The target is a hemerythrin domain-containing protein from Actinomycetes. The site is a largely nonpolar surface formed by helices and their adjoining loops, with charged residues at its edges. All structures and outcomes here are computed rather than measured, so read every effect on binding as a prediction.

Target sequence: MTMADSRDMVGAHDMFRLHFGALPGLVRGVAPGDTERAAIVSEHAQLLTVLIDGHHGAEDDHVWPKLHARCPDQVQTLVSTMEAQHTQIHGALEELAAGAQRWAASADQAERESLAAVAERLDAALIEHFALEEARVLTLIDAYLTDEEWKASVASSAVKLTPDQSVLAVGMLIDRADESMREILREGAPPEFWEEARPAALRAYRSYAERVYR

Starting minibinder, 69 residues: MKKEELFERLRKNPKYYIFKFAAVVAYLEETGFEGDISEEEFEEIKEKFDNGTVEELLEIVKEVVKRKR

Backbone model:
Amino acid sequence: MTMADSRDMVGAHDMFRLHFGALPGLVRGVAPGDTERAAIVSEHAQLLTVLIDGHHGAEDDHVWPKLHARCPDQVQTLVSTMEAQHTQIHGALEELAAGAQRWAASADQAERESLAAVAERLDAALIEHFALEEARVLTLIDAYLTDEEWKASVASSAVKLTPDQSVLAVGMLIDRADESMREILREGAPPEFWEEARPAALRAYRSYAERVYR
Amino acid sequence: MKKEELFERLRKNPKYYIFKFAAVVAYLEETGFEGDISEEEFEEIKEKFDNGTVEELLEIVKEVVKRKR
């Protein structure tokens, strides 16, 4: 029986750290009344919301129940903390989505500042959550979930993505890939093929990022 | 089936893996493929999606596209 290798989670977290970290500045960088720019930044916030919701939903459905069932009592509070942080983050994501919608309508300055403040709170919550998860939870996943169970969780995280969102997500991950993610991506592919497939996802991401990050 | 139905069936496949899926989507969109994919061709693609590498999967997808020109 092969146990999970959760190192790919760090790759997803690095991608989220980059993009959620940049979001408050992107919002504040939009001039009042610039509805074209506000729409682009709002669309980006929506993409990030879909991606993080998928990531956390997979953990809520596939990971936490198994850790609760299998881990010793002394780590149960840690798992409950992870669940509570997901609830807090989900609430902030709902605020972000609602604020982005209001702001996109007129690019109003007051709505811009309100949205940027929500984005800052969300970024701080994600940084704290990812740090705790990486420090304390990855080893539990590797010890208590099988490789099959982990792969099912990872597959679940992407189920709600459109085809276009899937290509962008891969490009974003590859752009930020650490060594463990690069090994996963190289599995079973010769270098020439890898170079062809990787450039296609990166081209899609680069075009998107040029629009979003100018 | 059209590529949109192929995408839906692969997304719901229990062996779903986002890098394989994204590779298929990127290839078919970049080539502008609009042909029909037979059930037999779907099973060829699914076999590599489930059990093959990204390279093996793209090889069969490219072959299917060539058959439809």

The binder's second helix lies across the site, where Ile18, Phe19, Phe21, Ala22, Val25 and Ala26 meet a strip that includes target Pro163, Ser166, Val167 and Val170. Its first helix sits near target Pro163, and its fourth near target Phe193. Each candidate is made from, and compared with, the best design so far, called the parent sequence. Residues belong to the binder unless identified as the target's.

## Candidate 1

Phe7Gln and Leu58Glu together are expected to reduce affinity. In the parent sequence, Phe7 in the first helix rests on target Pro163, and Leu58 in the fourth meets target Ala197. The candidate has no reliable bound arrangement, so its contacts are unknown. Both substitutions put polar groups against nonpolar partners, which may cost them their hydration for little return.

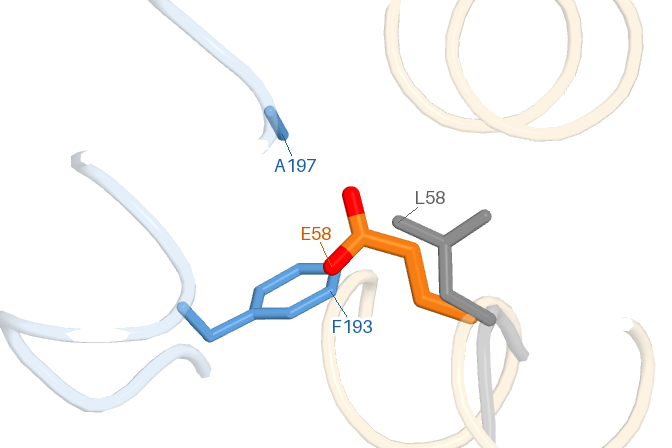
Leu58Glu, overlaid on the parent's pose near target Phe193 and Ala197, with the old side chain gray, the new one orange and target residues blue. Here and below, any dashes link polar atoms that lie close in one sampled model; the text goes by what most predictions agree on, which may be fewer bonds.

## Candidate 2

With Ala22Trp and Val54Leu, the modelled interface deteriorates. Ala22 fits against target Val167 and Val170, while Val54 in the fourth helix touches target Phe193. The new binder cannot be placed with confidence. Tryptophan plausibly overfills a space suited to a methyl group, though the longer leucine may also contribute.

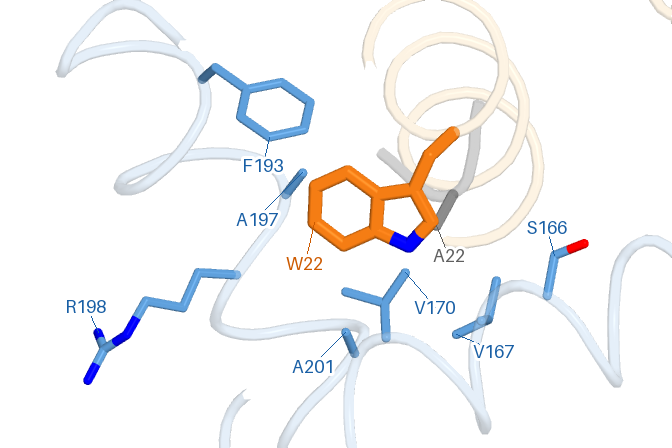
Ala22Trp among target Ser166, Val167, Val170 and Phe193.

## Candidate 3

Combining Phe19Val, Val25Ser and Glu30Trp, all in the second helix, is expected to reduce affinity. Phe19 originally reaches target Val170, Leu173, Ile174 and Leu185, Val25 covers target Pro163 and Val167, and Glu30 forms a salt bridge with target Arg203. No dependable pose emerges. The substitutions remove both hydrophobic surface and a complementary charge, and their effects cannot be separated.

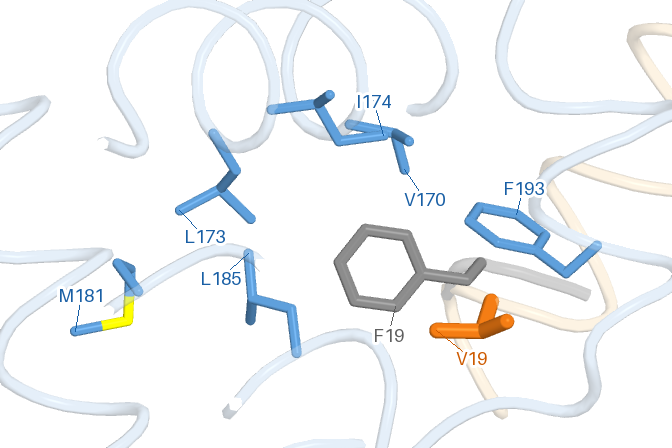
Phe19Val beside target Val170, Leu173, Ile174 and Leu185.

## Candidate 4

With Phe7Tyr, Arg11Lys and Glu55Lys, the modelled interface improves greatly. Tyr7 keeps the ring contact with target Pro163. Also in the first helix, Lys11 preserves arginine's hydrogen bonds to the backbone of target Val159 and Leu161, and adds packing against that valine. In the fourth helix, position 55 moves from target Phe193 to target Glu192, while Phe19 gains contact with target Phe193.

A positive side chain probably suits this acidic edge better than glutamate, although no salt bridge is modelled for Lys55 and no substitution is tested alone. All three are carried into the new parent sequence.

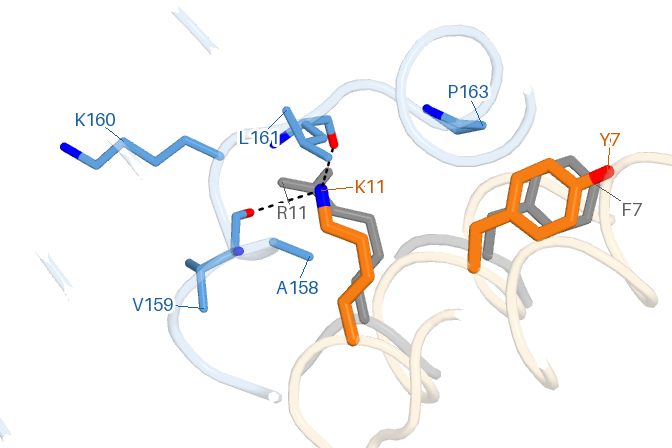
Arg11Lys and Phe7Tyr near target Val159, Leu161 and Pro163.

## Candidate 5

The pair Tyr7Phe and Ala26Trp is expected to reduce affinity sharply. In the parent sequence, Tyr7 touches target Pro163, and Ala26 lies against target Val167 and Ala200. The candidate's placement is uncertain. Since Phe7 is accommodated in the starting design, crowding by Trp26 is the likelier explanation.

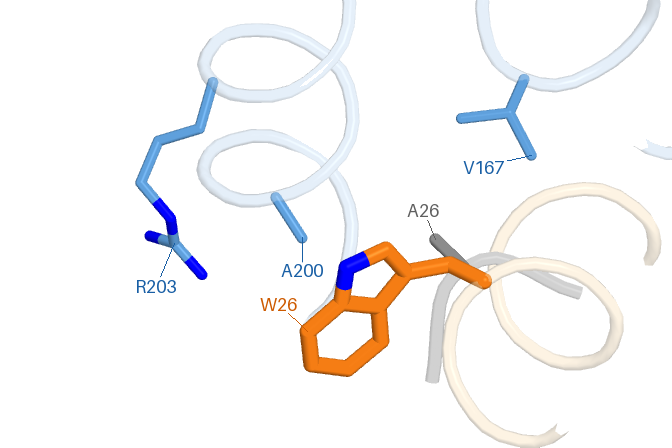
Ala26Trp with target Val167, Ala200 and Arg203.

## Candidate 6

Lys11Arg, Phe19Tyr and Phe42Tyr come next, and the modelled interface deteriorates. Arg11 still hydrogen-bonds to the backbone of target Leu161 but loses both bonding and packing with target Val159. Tyr19 retains target Val170 and Phe193 and adds target Ala189 and Pro190. Position 42, in the third helix, has no lasting target contact in either form.

Elsewhere, Tyr16 lets go of target Ala158, and Ile18 of target Ser166. These losses may outweigh what Tyr19 adds, a reminder to inspect the whole interface.

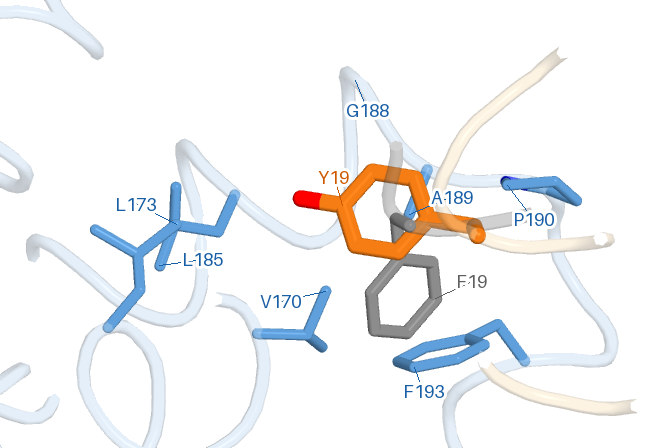
Phe19Tyr near target Val170, Ala189, Pro190 and Phe193.

## Candidate 7

Together, Tyr7Trp, Phe19Leu and Glu30Asp are expected to reduce affinity substantially. The parent sequence sets Tyr7 on target Pro163, Phe19 on target Val170 and Phe193, and Glu30 opposite target Arg203. No trustworthy complex is obtained for the candidate. Even chemically similar replacements change reach and shape: tryptophan is bulkier, leucine lacks the flat ring, and aspartate holds its charge closer to the backbone. Any of these could matter.

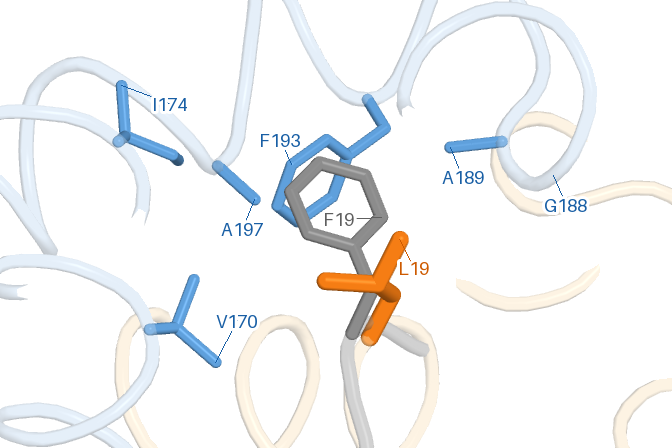
Phe19Leu beside target Val170, Ile174, Ala189 and Phe193.

## Candidate 8

After Tyr17Asn, Phe21Ile and Val54Ile, the modelled interface deteriorates severely. The loop residue Tyr17 has no consistent target partner, whereas Phe21 lies over target Pro163 and Ser166, and Val54 meets target Phe193. The candidate finds no well-defined binding position. Losing the ring at 21 or enlarging 54 could disturb the fit, but the loop substitution cannot be excluded here.

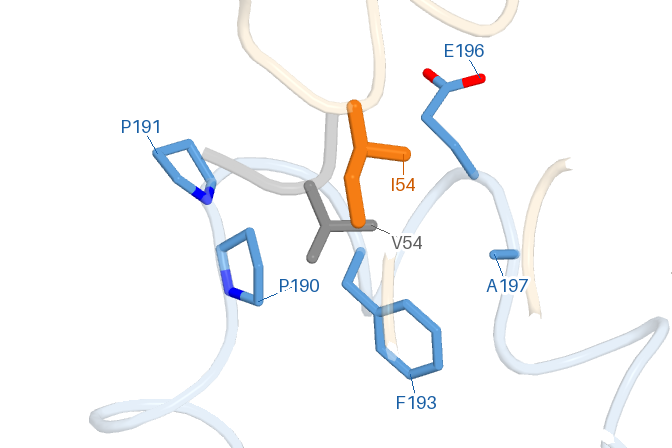
Val54Ile near target Pro190, Pro191, Phe193 and Glu196.

## Candidate 9

Tyr16Ile, Phe21Tyr and Val54Met are expected to reduce affinity by a wide margin. They alter the loop's contact with target Ala158, the ring over target Pro163 and Ser166, and the side chain against target Phe193, respectively. The resulting model is too uncertain to read contacts from. Positions 21 and 54 again change together, suggesting that at least one is sensitive to shape without showing which.

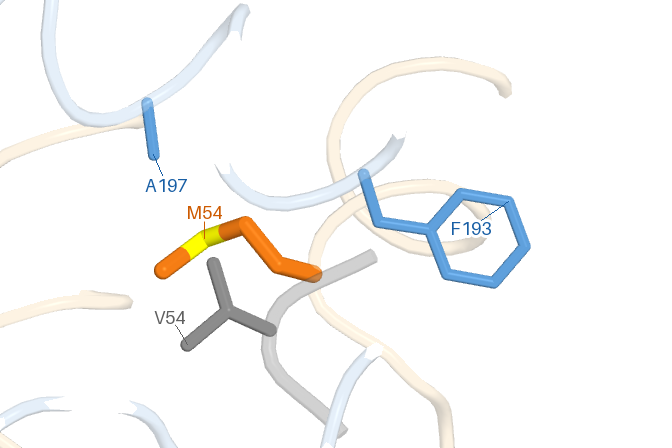
Val54Met with target Phe193 and Ala197.

## Candidate 10

When Tyr17Phe joins Val25Met, the modelled interface deteriorates markedly. Tyr17 makes no stable target contact in the parent sequence, while Val25 nestles against target Pro163 and Val167. No convincing pose results. The longer methionine may fit poorly where compact, branched valine sits, although its effect is not isolated.

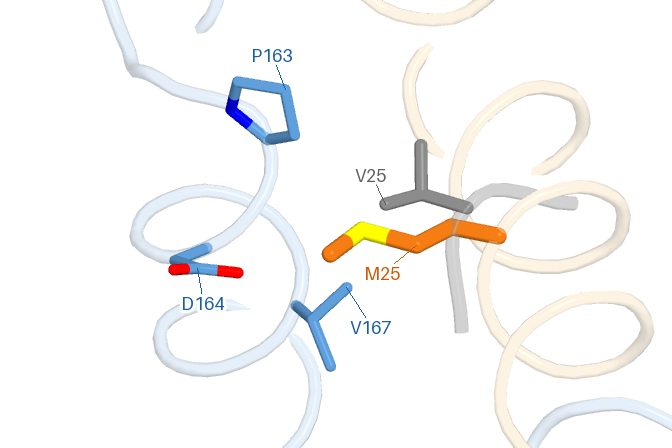
Val25Met beside target Pro163, Asp164 and Val167.

## Candidate 11

Tyr17Asn with Glu40Lys is expected to enhance affinity greatly. Unlike the tyrosine, Asn17 settles against target Pro190. Phe19 also gains that proline, and Val54 adds packing on target Glu192 and a backbone-to-backbone hydrogen bond with target Pro191. The salt bridge from Lys62 to target Glu196 is lost. Position 40, in the third helix, has no persistent target contact before or after.

The smaller asparagine may let the binder sit closer to the target's proline-containing loop, though Lys40 could help indirectly through charge. Tyr17Asn also appears in candidate 8, so that result now points more toward positions 21 and 54. Both new substitutions enter the parent sequence.

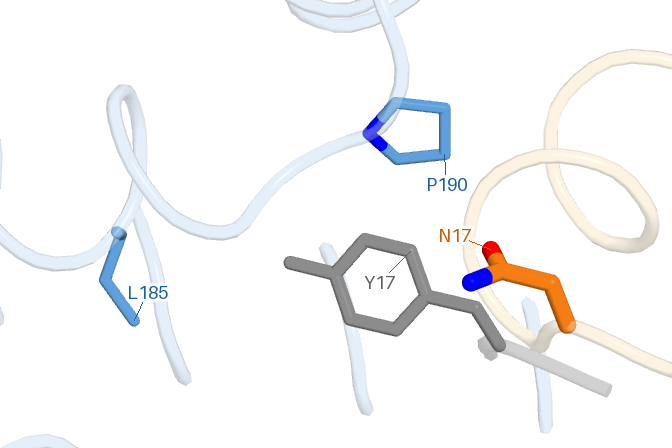
Tyr17Asn near target Leu185 and Pro190.

## Candidate 12

With Lys20Leu and Glu30Met in the second helix, the modelled interface deteriorates sharply. Leu20 keeps lysine's contact with target Pro190, but Met30 only grazes target Arg203, with which glutamate forms a salt bridge. A new backbone hydrogen bond between Lys55 and target Glu192 does not compensate. Losing the charge pair is the most evident explanation, though removing the charge at 20 may also matter.

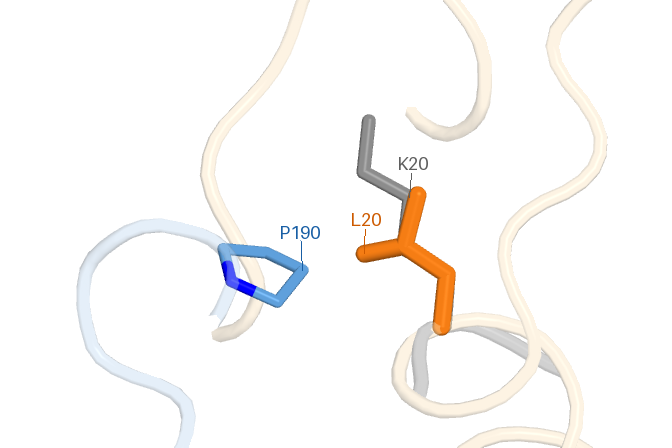
Lys20Leu beside target Pro190.

## Candidate 13

The set Tyr16Phe, Ala23Leu and Glu30Tyr is expected to reduce affinity considerably. Phe16 keeps target Ala158 but trades target Val159 for Ala155. In the second helix, Ala23 scarcely reaches target Ala197, whereas Leu23 presses on target Phe193. Tyr30 meets target Ala200 in place of the salt bridge to target Arg203.

The binder shifts. Phe19 exchanges target Pro190 and Phe193 for target Leu173 and Leu185, Asn17 loses target Pro190, and Val54 gains target Ala189. Extra bulk at 23 and the missing charge at 30 may both favor this displacement.

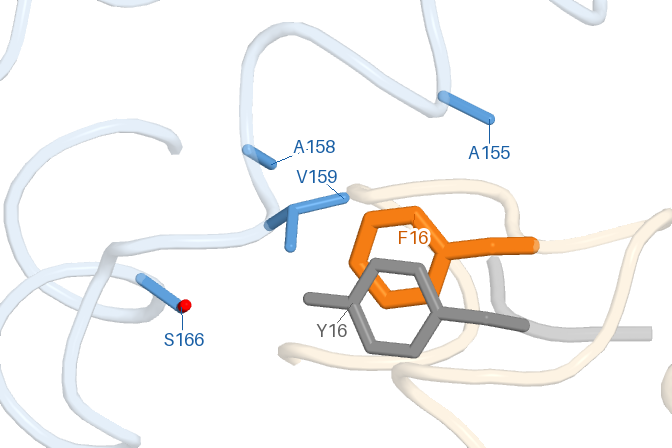
Tyr16Phe with target Ala155, Ala158, Val159 and Ser166.

## Candidate 14

Ala23Ile is paired with Lys55Asn, and the modelled interface deteriorates greatly. Ile23 packs against target Phe193 and Ala197, making more contact than alanine. Asn55, however, gives up lysine's contacts with target Glu192 and Glu196, and Val54 also loses target Glu192. Glu29 no longer sits close to the like-charged target Asp164, but this is not enough. Short, neutral asparagine probably serves the acidic edge poorly, and bulk at 23 may again interfere with seating.

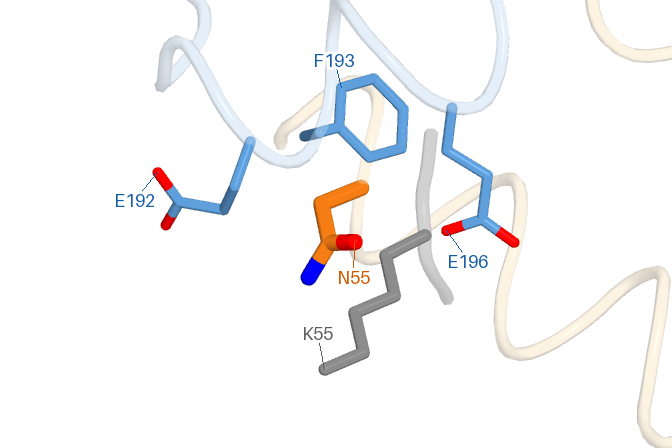
Lys55Asn near target Glu192, Phe193 and Glu196.

## Candidate 15

Introducing Ala22Trp and Lys55Arg is expected to reduce affinity strongly. The parent sequence has Ala22 against target Val167 and Val170, and Lys55 along target Glu192 and Glu196. The candidate's binding mode is unresolved. Arginine preserves the positive charge, and candidate 2 also lacks a reliable pose with Trp22, so crowding at 22 is the most economical explanation.

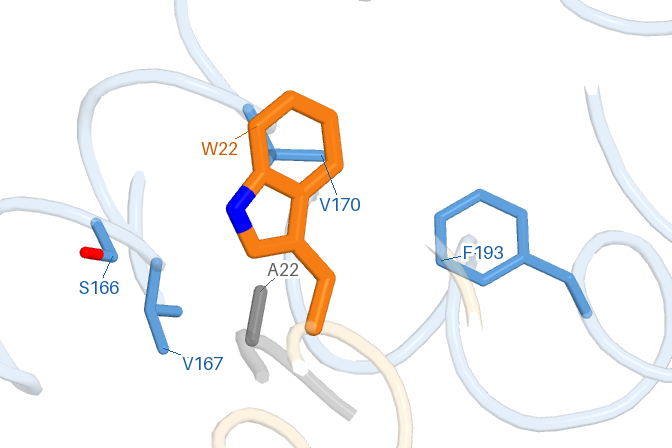
Ala22Trp beside target Ser166, Val167, Val170 and Phe193.

## Candidate 16

With Asn13Ser, Ala26Leu and Ser38Thr, predicted affinity is essentially unchanged. Loop positions 13 and 38 have no steady partner on the target in either version. Leu26 keeps target Val167 and extends to target Ala200 and Ala201, while the close approach of Glu29 to target Asp164 disappears. Position 26 apparently has room for leucine, if perhaps not for tryptophan, but the added contacts bring no clear benefit. The parent sequence is retained.

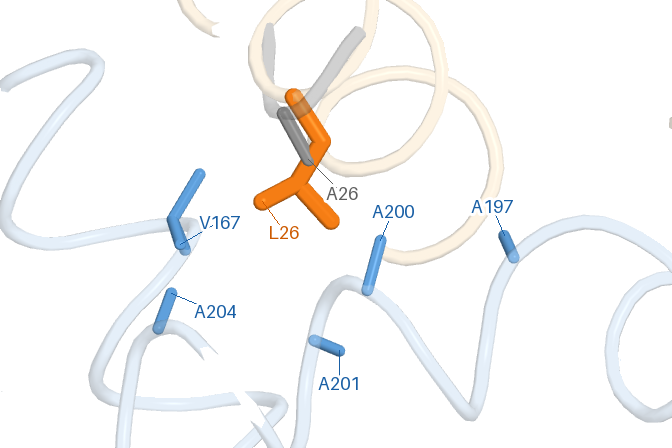
Ala26Leu among target Val167, Ala197, Ala200 and Ala201.

## Candidate 17

Tyr7Phe and Phe19Trp leave the modelled interface about as favorable as before. Phe7 still rests on target Pro163, suggesting that the hydroxyl is dispensable. Trp19 keeps target Val170, Ala189, Pro190 and Phe193 and adds target Ile174. Val54 gains target Pro190, but Asn17 loses it, and Tyr16 loses target Ala158. Gains and losses may cancel, and neither substitution is carried forward.

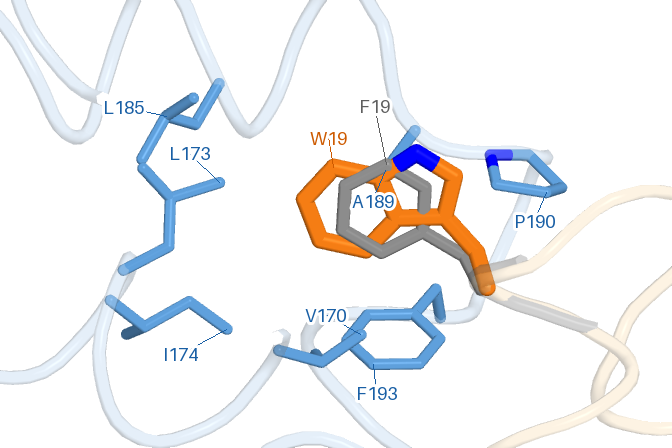
Phe19Trp with target Val170, Ile174, Ala189, Pro190 and Phe193.

## What the predictions favor

The best design overall is candidate 11, carrying Phe7Tyr, Arg11Lys, Tyr17Asn, Glu40Lys and Glu55Lys. Its interface is modelled with confidence, and its expected affinity is far above that of the starting design.

Final sequence: MKKEELYERLKKNPKYNIFKFAAVVAYLEETGFEGDISEKEFEEIKEKFDNGTVKELLEIVKEVVKRKR

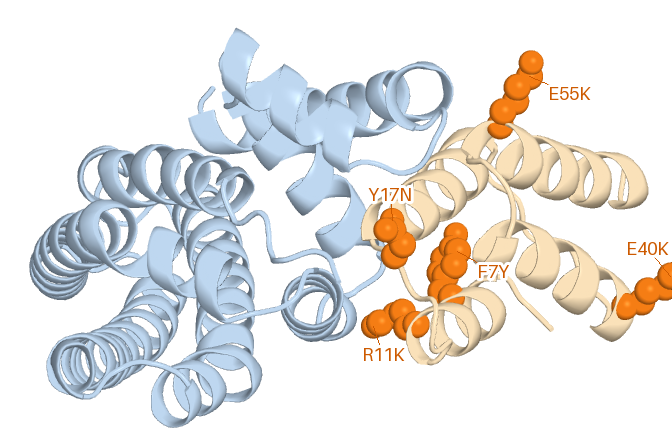
The whole final complex, with the target pale blue, the binder pale orange and side chains that differ from the start as orange spheres.

Because substitutions come in groups, preferences at single positions remain inferences. The predictions favor a closely fitted, nonpolar second helix over target Pro163, Ser166, Val167 and Val170. That means Ile18, aromatic rings at 19 and 21, small alanines at 22 and 23, compact valine at 25, and alanine or leucine at 26. Beside this core, tyrosine or phenylalanine at 7 covers target Pro163, Lys11 bonds to the backbone of target Val159 and Leu161, and Tyr16 rests on target Ala158 and Val159.

The favored design also engages the target loop around Pro190 through Asn17, Phe19, Lys20, Thr53 and Val54. It matches the charged edges with Glu30 opposite target Arg203 and Lys55 beside target Glu192 and Glu196. The predictions argue against tryptophan at 22 or 26, larger side chains at 23 or 54, polar replacements on the nonpolar contact face, and removing the complementary charges at 30 and 55.